The binder, an antibody Fv, covers a surface of ubiquitin-like protein 5 made mostly of loops, with a short stretch of helix. Aromatic rings lie there alongside lysines and acidic side chains.

Target: IDLRKEMIEVNCIDRLGKMTKVRCSESDTIGDLKELVADQVGTSAERIILKKWYTVFKDHICLRDYEITHLFEIEIYYK

Starting design: VH: QVQLVQSGGGLVKPGGSLRLSCAASGFNLDLWPMSWIRQAPGKGLEWVSDINDDGDETEYADFVKGRLTISRDNVKNSMYLHMNSLRVEDTAVYYCARQSYSGLVWGQGTLVTVSA VL: EIVMTQSPGTLSLSPGETATLSCRASQMDINNKVAWYQQRRGQAPRLLIYGTSNRDTDTPDRFRGSGSGTDFILTISRLEPEDFAVYYCQYRSRGTFTFGQGTKLEIK

Computed backbone of the complex, before any changes:
């Protein structure tokens, strides 16, 4: 049985406008997404802050609970 | 679907008290900061108060500070505006709103009338 | 504190025409993001445009937002009868909200 239901692509953009596309699941946590982003940009996940305008995403919450959907644009900031 | 259902308005005399309620449906309130906004009859929108997702940071407009108190009960998936020492100029429709990424998602509004 | 000033106060047009609604911030802010809300008579406001130029999910494509710096525009092409309403712009700074005073779009 394929449990990859609701695979999505998220667009993570940094302060310089560089976009990193990340394939993930709606069931992944923000922490999981940070690990994927960190691998692609060459840093550690604990240094990454993910935001959308006025919302700073919390690591233990699933993407689905934040209503993050396919092609959603997320902002990357660094500690 | 994301909804905010409001209740608790009505007619009160000056100096009176009310508690407005805002119940969230279709989402977990505990993930989102919330707002109260009011609109006097025939007037524009006026921000009243904000509360963060955890409930430990609140902000109030200068004109209502000390008389109105925002609170949330994340277990009941609800937000409240505790109104005391009401004045005639507090007569308005009061909206609760979720602070979503893009902007506000509004409840249907609750009328508060303060009249002798 | 940032004040949002909308103009005109009232705009009288006919269906099929194009409306241009302006919103000006009193000072430049690094975050430069404006939302637009529509409020039909007797209803709660609803989000139309966010982040200055992005349409919300249910917003028809005849609604277009633009602007930069302190000047922001909502353009509504091919006006429909349901578009005659009051429009509010909103600037959101960290921890605060500022609404413009509204522009009433009324049928001529």
């Amino acid at each position: 049985i394929d449990l990859r239901k609701e695979m999505i692509e998220v667009n993570c953009i940094d302060r310089l406008g560089k976009m990193t596309k990340v394939r993930c699941s709606e069931s992944d946590t923000i922490g999981d997404l940070k690990e994927l982003v960190a691998d692609q940009v060459g840093t550690s996940a604990e240094r990454i802050i993910l935001k959308k305008w006025y919302t700073v995403f919390k690591d233990h919450i699933c993407l689905r609970d934040y209503e993050i959907t396919h092609l959603f644009e997320i902002e990357i900031y660094y500690k | 679907q994301v909804q905010l259902v409001q209740s608790g308005g009505g007619l009160v005399k000056p100096g009176g008290s009310l508690r407005l309620s805002c119940a969230a449906s279709g989402f977990n309130l505990d993930l989102w900061p919330m707002s109260w906004i009011r609109q006097a009859p025939g007037k524009g929108l006026e921000w009243v108060s904000d509360i963060n997702d955890d409930g430990d940071e609140t902000e109030y407009a200068d004109f209502v500070k000390g008389r109105l108190t925002i609170s949330r009960d994340n277990v009941k998936n609800s937000m409240y505006l505790h109104m005391n020492s009401l004045r005639v100029e507090d007569t308005a429709v009061y909206y609760c709103a979720r602070q979503s990424y893009s902007g506000l998602v509004w409840g249907q509004g609750t009328l508060v009338t303060v009249s002798a | 504190e940032i004040v949002m000033t909308q103009s005109p106060g009232t705009l009288s047009l006919s269906p099929g025409e194009t409306a241009t609604l302006s919103c000006r911030a009193s000072q430049m802010d690094i975050n430069n993001k404006v939302a637009w809300y529509q409020q039909r008579r007797g209803q709660a406001p609803r989000l139309l445009i966010y982040g200055t130029s992005n349409r919300d999910t249910d917003t028809p494509d005849r609604f277009r937002g633009s602007g930069s710096g302190t000047d922001f525009i909502l353009t509504i092409s091919r006006l429909e009868p349901e578009d005659f309403a009051v429009y509010y712009c909103q600037y959101r700074s960290r921890g605060t909200f500022t609404f413009g005073q509204g522009t009433k779009l009324e049928i001529k």

Residues are numbered sequentially along each chain, not by an antibody numbering scheme. The structures are computed rather than measured, so every effect on binding is a prediction too. Each variant is made from the incumbent, the best design so far, and compared with it.

## Variant 1

The first edits are heavy-chain L31M + R98Y. In the starting design, L31 rests against target I61 and D65, and R98 forms a salt bridge with target E67.

The variant is predicted to bind far worse and is dropped. It cannot be placed reliably on the target. Tyrosine lacks the charge to pair with E67, a likely cause, though the methionine may contribute.

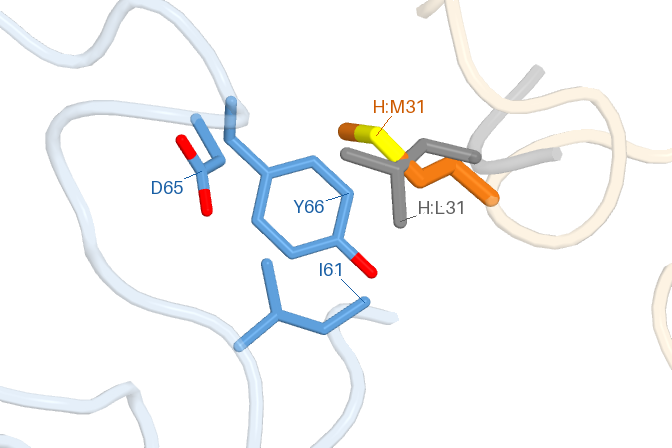
Heavy-chain L31M beside target I61, D65 and Y66, with the old side chain gray, the new one orange and target residues blue. Throughout, dashed lines are the polar contacts of just the one model drawn; the description keeps to bonds found in a majority of the models.

## Variant 2

Heavy-chain F27K comes with light-chain Y50H + G51H. F27 grazes target E67, while Y50 lies against target W53 and G51 brushes it.

Predicted binding is worse, so the starting design stays. H50 loses steady contact with W53, and the other edited positions remain marginal. The smaller, more polar histidine may cover tryptophan less well than tyrosine does.

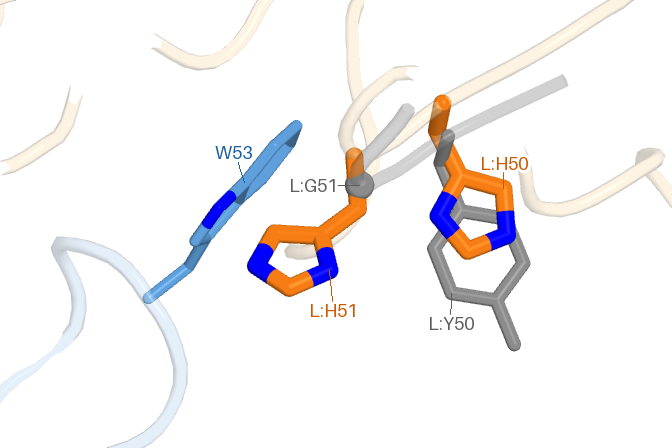
Light-chain Y50H + G51H near target W53.

## Variant 3

This variant combines heavy-chain D53Y + R98N with light-chain R92W. D53 and R98 form salt bridges with target K58 and E67, respectively. R92 touches target Y54 and makes a backbone hydrogen bond to it.

It is predicted to bind far worse and is discarded. No trustworthy bound structure emerges. Removing both charges plausibly does the damage, but the bulky tryptophan cannot be ruled out.

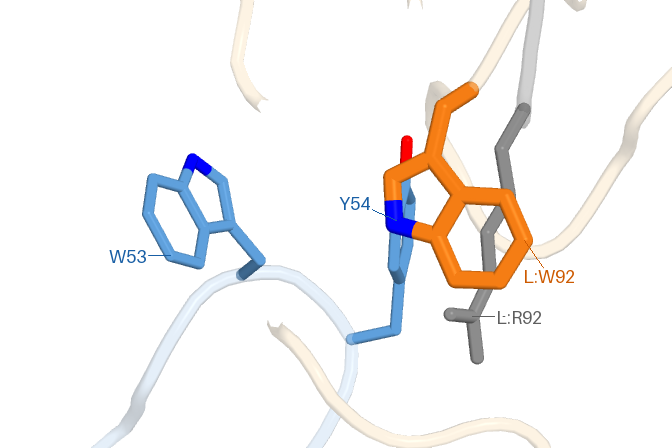
Light-chain R92W, laid onto the incumbent's pose, with target W53 and Y54.

## Variant 4

Heavy-chain N28T + L31A changes CDR-H1. N28 has no lasting contact, and L31 meets target I61 and D65.

Predicted binding is about the same, and the incumbent holds. A31 sits against target D65 and Y66, and T28 skims D65. Heavy-chain D53 nestles against target K58, while light-chain R92 loses its hydrogen bond to target Y54. These shifts may cancel.

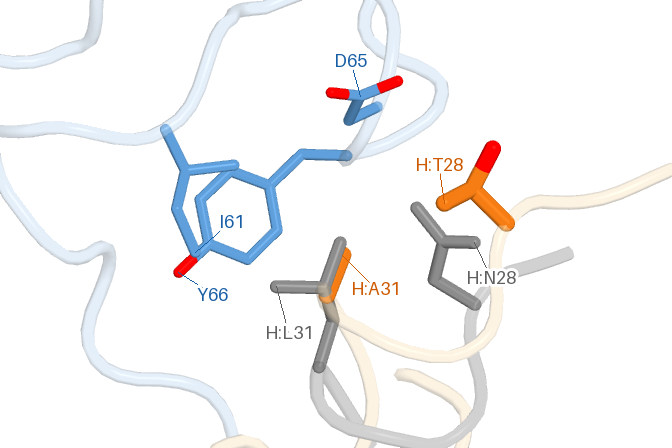
Heavy-chain N28T + L31A with target I61, D65 and Y66.

## Variant 5

Light-chain G51L + R92G replaces a glycine at the edge of target W53 and the arginine lying against target Y54.

Little changes in predicted binding, and neither edit is kept. L51 makes fuller contact with W53, whereas G92 only brushes W53 and Y54. The added nonpolar contact could offset the lost arginine, or neither may matter much.

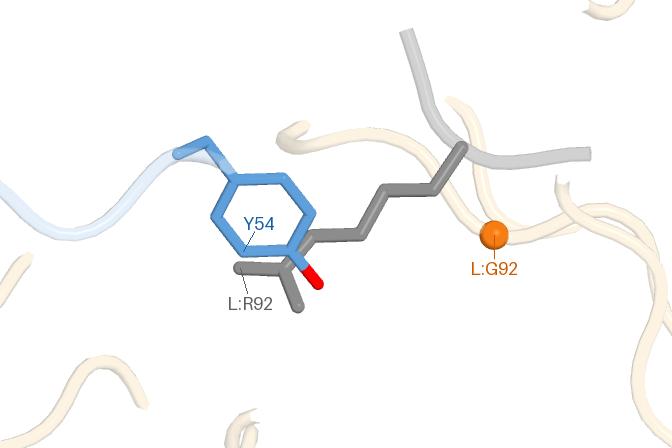
Light-chain R92G beside target Y54.

## Variant 6

Next is heavy-chain D53Q + S102M. D53 pairs with the charge of target K58, and S102 just reaches target W53.

The variant is predicted to bind worse and is set aside. Q53 hydrogen-bonds to the backbone of target V56, and M102 still only grazes W53. A neutral hydrogen bond is probably a poor exchange for the salt bridge.

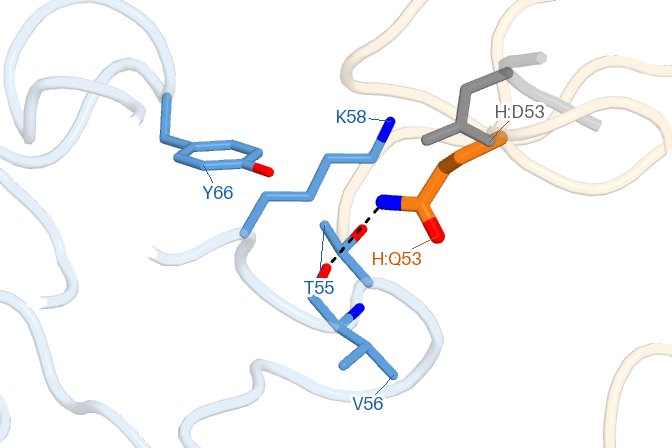
Heavy-chain D53Q among target T55, V56, K58 and Y66.

## Variant 7

Heavy-chain L31A returns, now with light-chain N32D. L31 contacts target I61 and D65, and N32 has no steady partner.

This pair is predicted to bind better and becomes the incumbent. A31 touches target I61, D65 and Y66, heavy-chain N28 gains a hydrogen bond to D65, and heavy-chain D53 settles against target K58. Alanine may let the loop seat so that N28, absent from variant 4, can engage. The new light-chain charge could also be responsible.

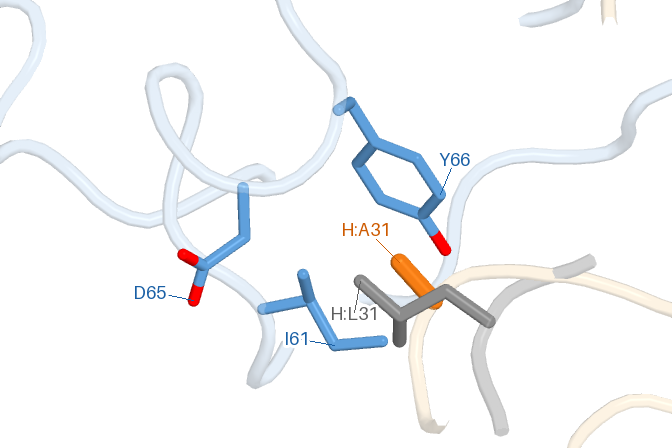
Heavy-chain L31A against target I61, D65 and Y66.

## Variant 8

Heavy-chain W32Y + R98N alters the neighbors of target E67. W32 lies against it and target Y66, and R98 supplies its opposite charge.

Predicted binding is far worse, with no reliable placement, and the edits are dropped. Every variant lacking R98 has fared this way, which suggests that its salt bridge is an anchor, although R98 is never edited alone.

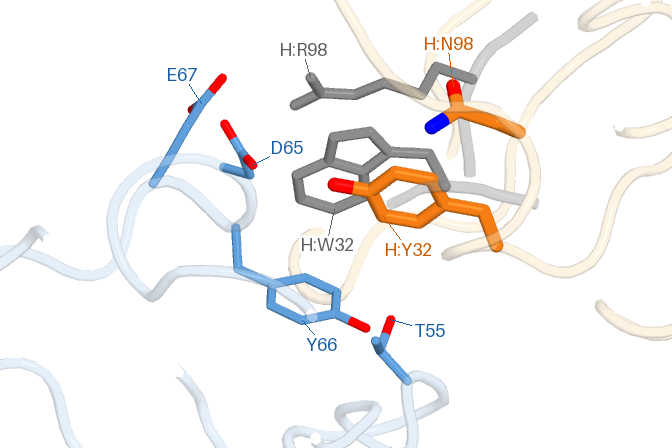
Heavy-chain W32Y + R98N with target T55, D65, Y66 and E67.

## Variant 9

Here heavy-chain D30E accompanies light-chain K33F. D30 only grazes target I61, and K33 leans on target W53.

The result is predicted to bind better, and both edits carry forward. E30 hydrogen-bonds to target H60 and rests on I61, probably because glutamate reaches one carbon farther. F33 has no steady contact in this model, but neighboring light-chain D32 gains a hydrogen bond to target Y54, so either edit may help.

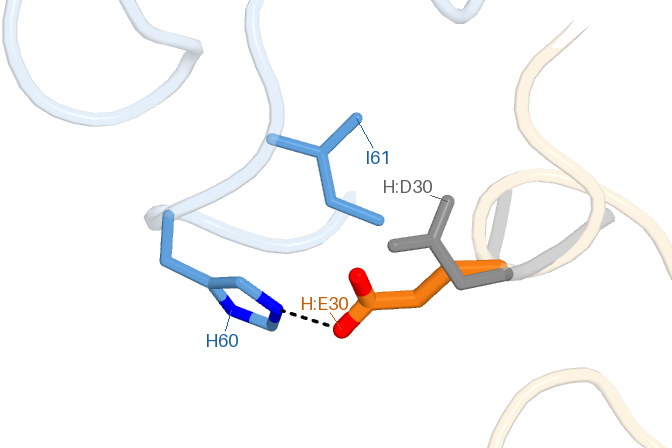
Heavy-chain D30E beside target H60 and I61.

## Variant 10

Light-chain N31S + R94E edits residues near target Y54, which N31 brushes and R94 lies against.

Predicted binding is essentially unchanged, and the incumbent remains. E94 still contacts Y54, suggesting that this contact does not depend on a positive charge. Light-chain R92 gains contact with that tyrosine, while light-chain D32 loses its hydrogen bond to it.

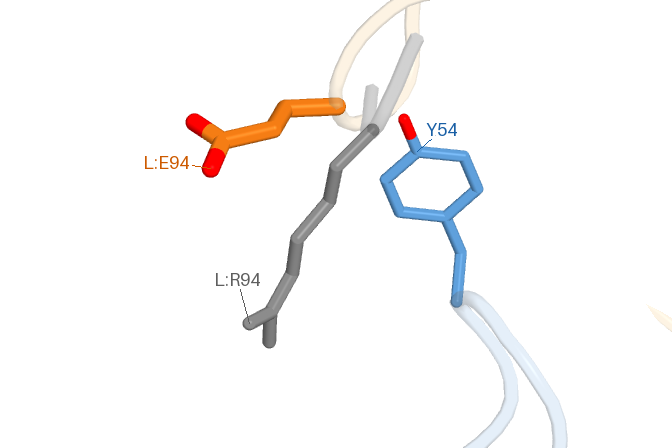
Light-chain R94E next to target Y54.

## Variant 11

Heavy-chain P33G + S102N joins light-chain G95D. S102 skims target W53, and neither P33 nor G95 has a persistent contact.

Predicted to bind better, this variant takes over as incumbent. None of the new residues touches the target steadily, so the contacts do not explain the gain. A change in loop shape or flexibility is possible.

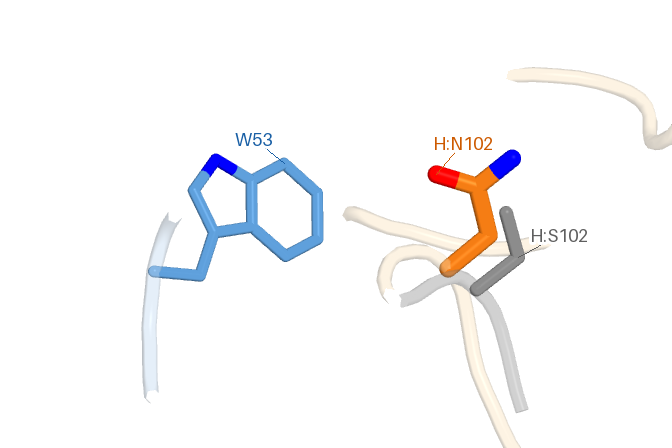
Heavy-chain S102N near target W53.

## Variant 12

The edits are heavy-chain D54E + Y101L. D54 forms a salt bridge with target K58. Y101, in CDR-H3, sits among target K52, T55, F57 and F72 and hydrogen-bonds to the backbone of target Y66.

The variant is predicted to bind worse and is not kept. E54 preserves the salt bridge, but L101 loses K52 and the hydrogen bond. The likelier cause is that leucine fills this site less fully than a flat aromatic ring.

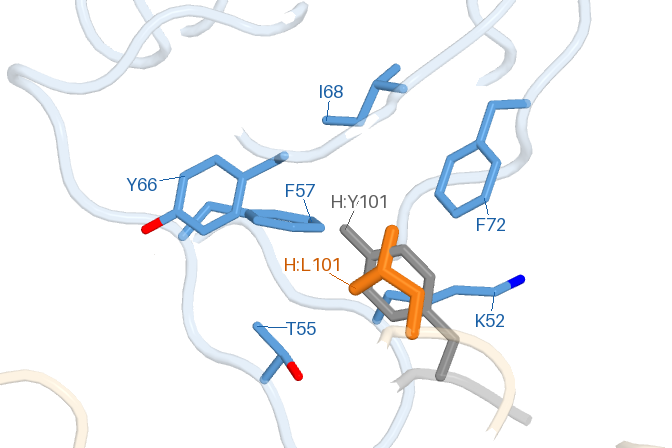
Heavy-chain Y101L among target K52, T55, F57, Y66 and F72.

## Variant 13

Light-chain F33L + Y50N + R94M follows. In the current incumbent, F33 touches target W53, Y50 has no steady contact, and R94 meets target Y54.

Predicted binding stays level, leaving the incumbent in place. L33 and M94 keep their predecessors' contacts, and N50 remains unengaged. These target rings seem to accept various side chains that offer some nonpolar surface.

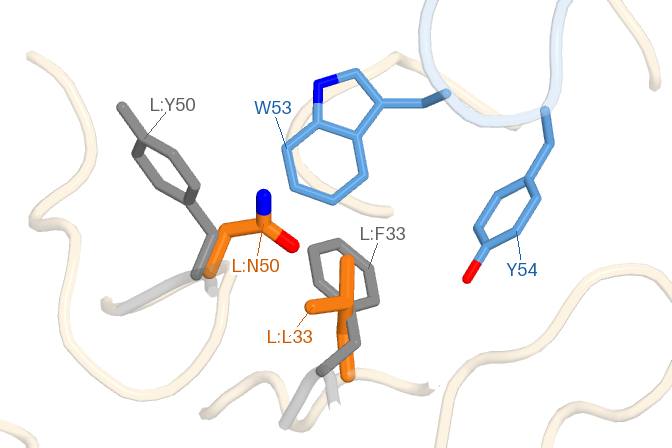
Light-chain F33L + Y50N with target W53 and Y54.

## Variant 14

Heavy-chain G103Y is paired with light-chain T52A. Neither old residue has a lasting contact with the target.

The pair is predicted to bind better and gives the new incumbent. The new residues make no steady contact either, but heavy-chain Y101 and N102 now lie against target W53. Replacing flexible glycine may steady CDR-H3 in a useful shape, though the light-chain edit could share the effect.

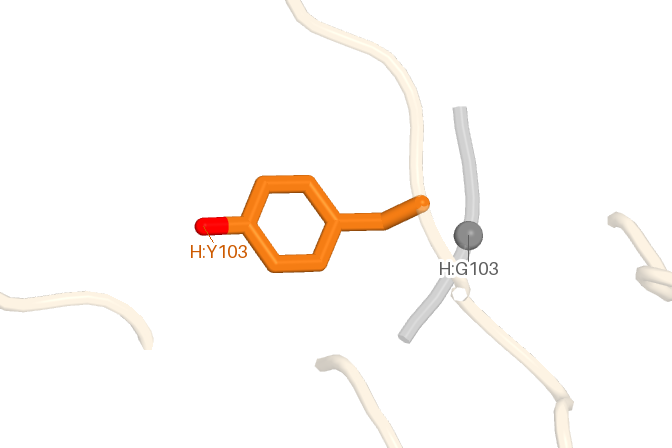
Heavy-chain G103Y, with no target residue close enough to draw.

## Variant 15

Heavy-chain Y101F comes with light-chain S93G. Y101 contacts target K52, W53, T55, F57 and F72 and hydrogen-bonds to the backbone of target Y66. S93 grazes target Y54.

The variant is predicted to bind about as well and is not adopted. F101 keeps the ring contacts without the hydrogen bond, and G93 stays marginal. Taken with the leucine variant, this suggests that the ring matters more than its hydroxyl.

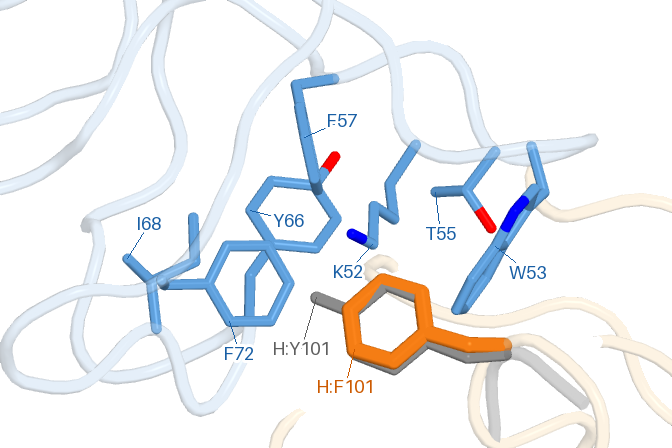
Heavy-chain Y101F among target K52, W53, T55, F57, Y66 and F72.

## Variant 16

Heavy-chain E30Y + Y101P replaces that same tyrosine, along with a glutamate that now forms a salt bridge with target K58, hydrogen-bonds to target H60 and touches target I61.

Predicted binding is far worse, and the incumbent stands. Y30 keeps I61 and hydrogen-bonds to target D65, but gives up K58 and H60. P101 retains only target K52 and T55. Both losses probably count, and proline may also distort the loop.

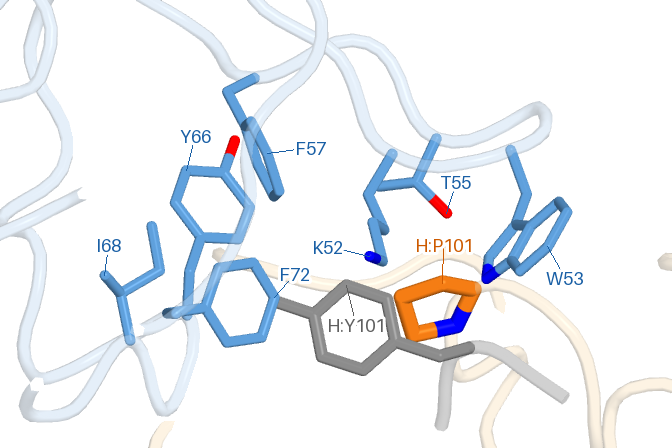
Heavy-chain Y101P with target K52, W53, T55, F57 and F72.

## Variant 17

Light-chain R94E + F97W changes CDR-L3, where R94 rests on target Y54 and F97 has no steady target partner.

No appreciable change in binding is predicted, so the edits are left behind. E94 keeps the Y54 contact and W97 adds none. As in variant 10, the charge at position 94 appears unimportant.

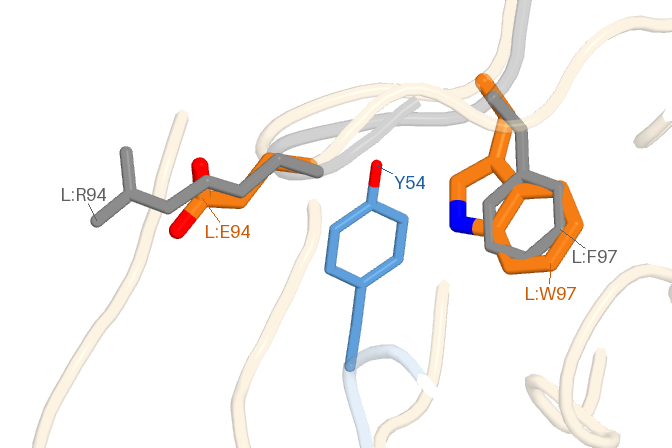
Light-chain R94E + F97W with target Y54.

## Variant 18

Heavy-chain A31I is combined with light-chain S93V. A31 fits against target I61 and Y66, and S93 brushes target Y54.

This variant is predicted to bind worse and is dropped. I31 adds contact with target D65, and V93 remains marginal. Heavy-chain E30 loses its salt bridge to target K58, its hydrogen bond to target H60 and its contact with I61. The branched isoleucine may displace its neighbor, at a cost that new bonds from heavy-chain D53 to K58 and light-chain R94 to Y54 do not repay.

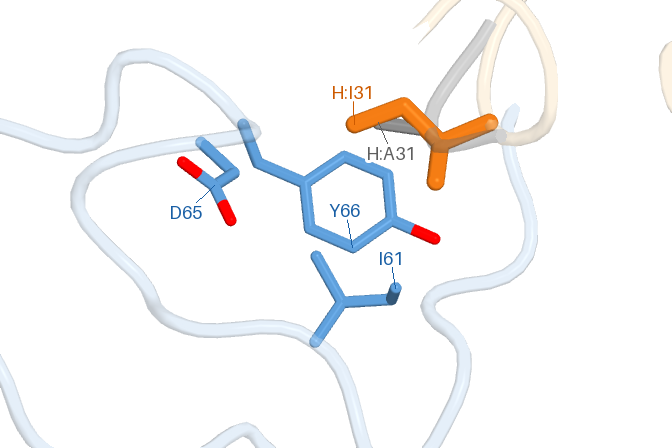
Heavy-chain A31I beside target I61, D65 and Y66.

## The resulting design

Variant 14 is the best overall and is predicted to bind far better than the starting design. It carries heavy-chain D30E + L31A + P33G + S102N + G103Y and light-chain N32D + K33F + T52A + G95D.

Final design: VH: QVQLVQSGGGLVKPGGSLRLSCAASGFNLEAWGMSWIRQAPGKGLEWVSDINDDGDETEYADFVKGRLTISRDNVKNSMYLHMNSLRVEDTAVYYCARQSYNYLVWGQGTLVTVSA VL: EIVMTQSPGTLSLSPGETATLSCRASQMDINDFVAWYQQRRGQAPRLLIYGASNRDTDTPDRFRGSGSGTDFILTISRLEPEDFAVYYCQYRSRDTFTFGQGTKLEIK

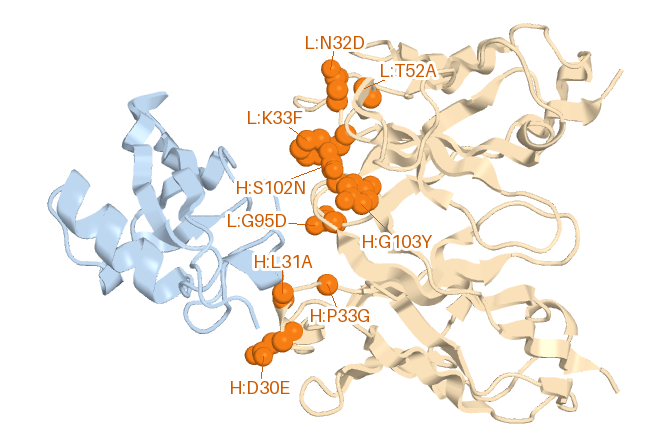
The whole final complex, with the target pale blue, the binder pale orange and side chains that differ from the start as orange spheres.

## What this target wants

The predictions favor an interface carried mainly by the heavy chain. They favor an aromatic ring at heavy-chain 101, tyrosine or phenylalanine, among target K52, W53, T55, F57 and F72. They also favor complementary charges: heavy-chain R98 for target E67, with heavy-chain W32 alongside, and acidic residues at heavy-chain 30, 53 and 54 around target K58. In CDR-H1, the favored combination is a small alanine at 31, glutamate at 30 reaching target H60, and asparagine at 28 bonding to target D65.

Light-chain 33, 92 and 94 cover target W53 and Y54 and appear tolerant of varied side chains. Loop positions without direct contact also deserve attention, since some predicted gains come with edits there.

The changes to avoid, each seen only alongside other edits, are removing the charge at heavy-chain 98 or 53, putting leucine or proline at heavy-chain 101, and crowding heavy-chain 31 with isoleucine.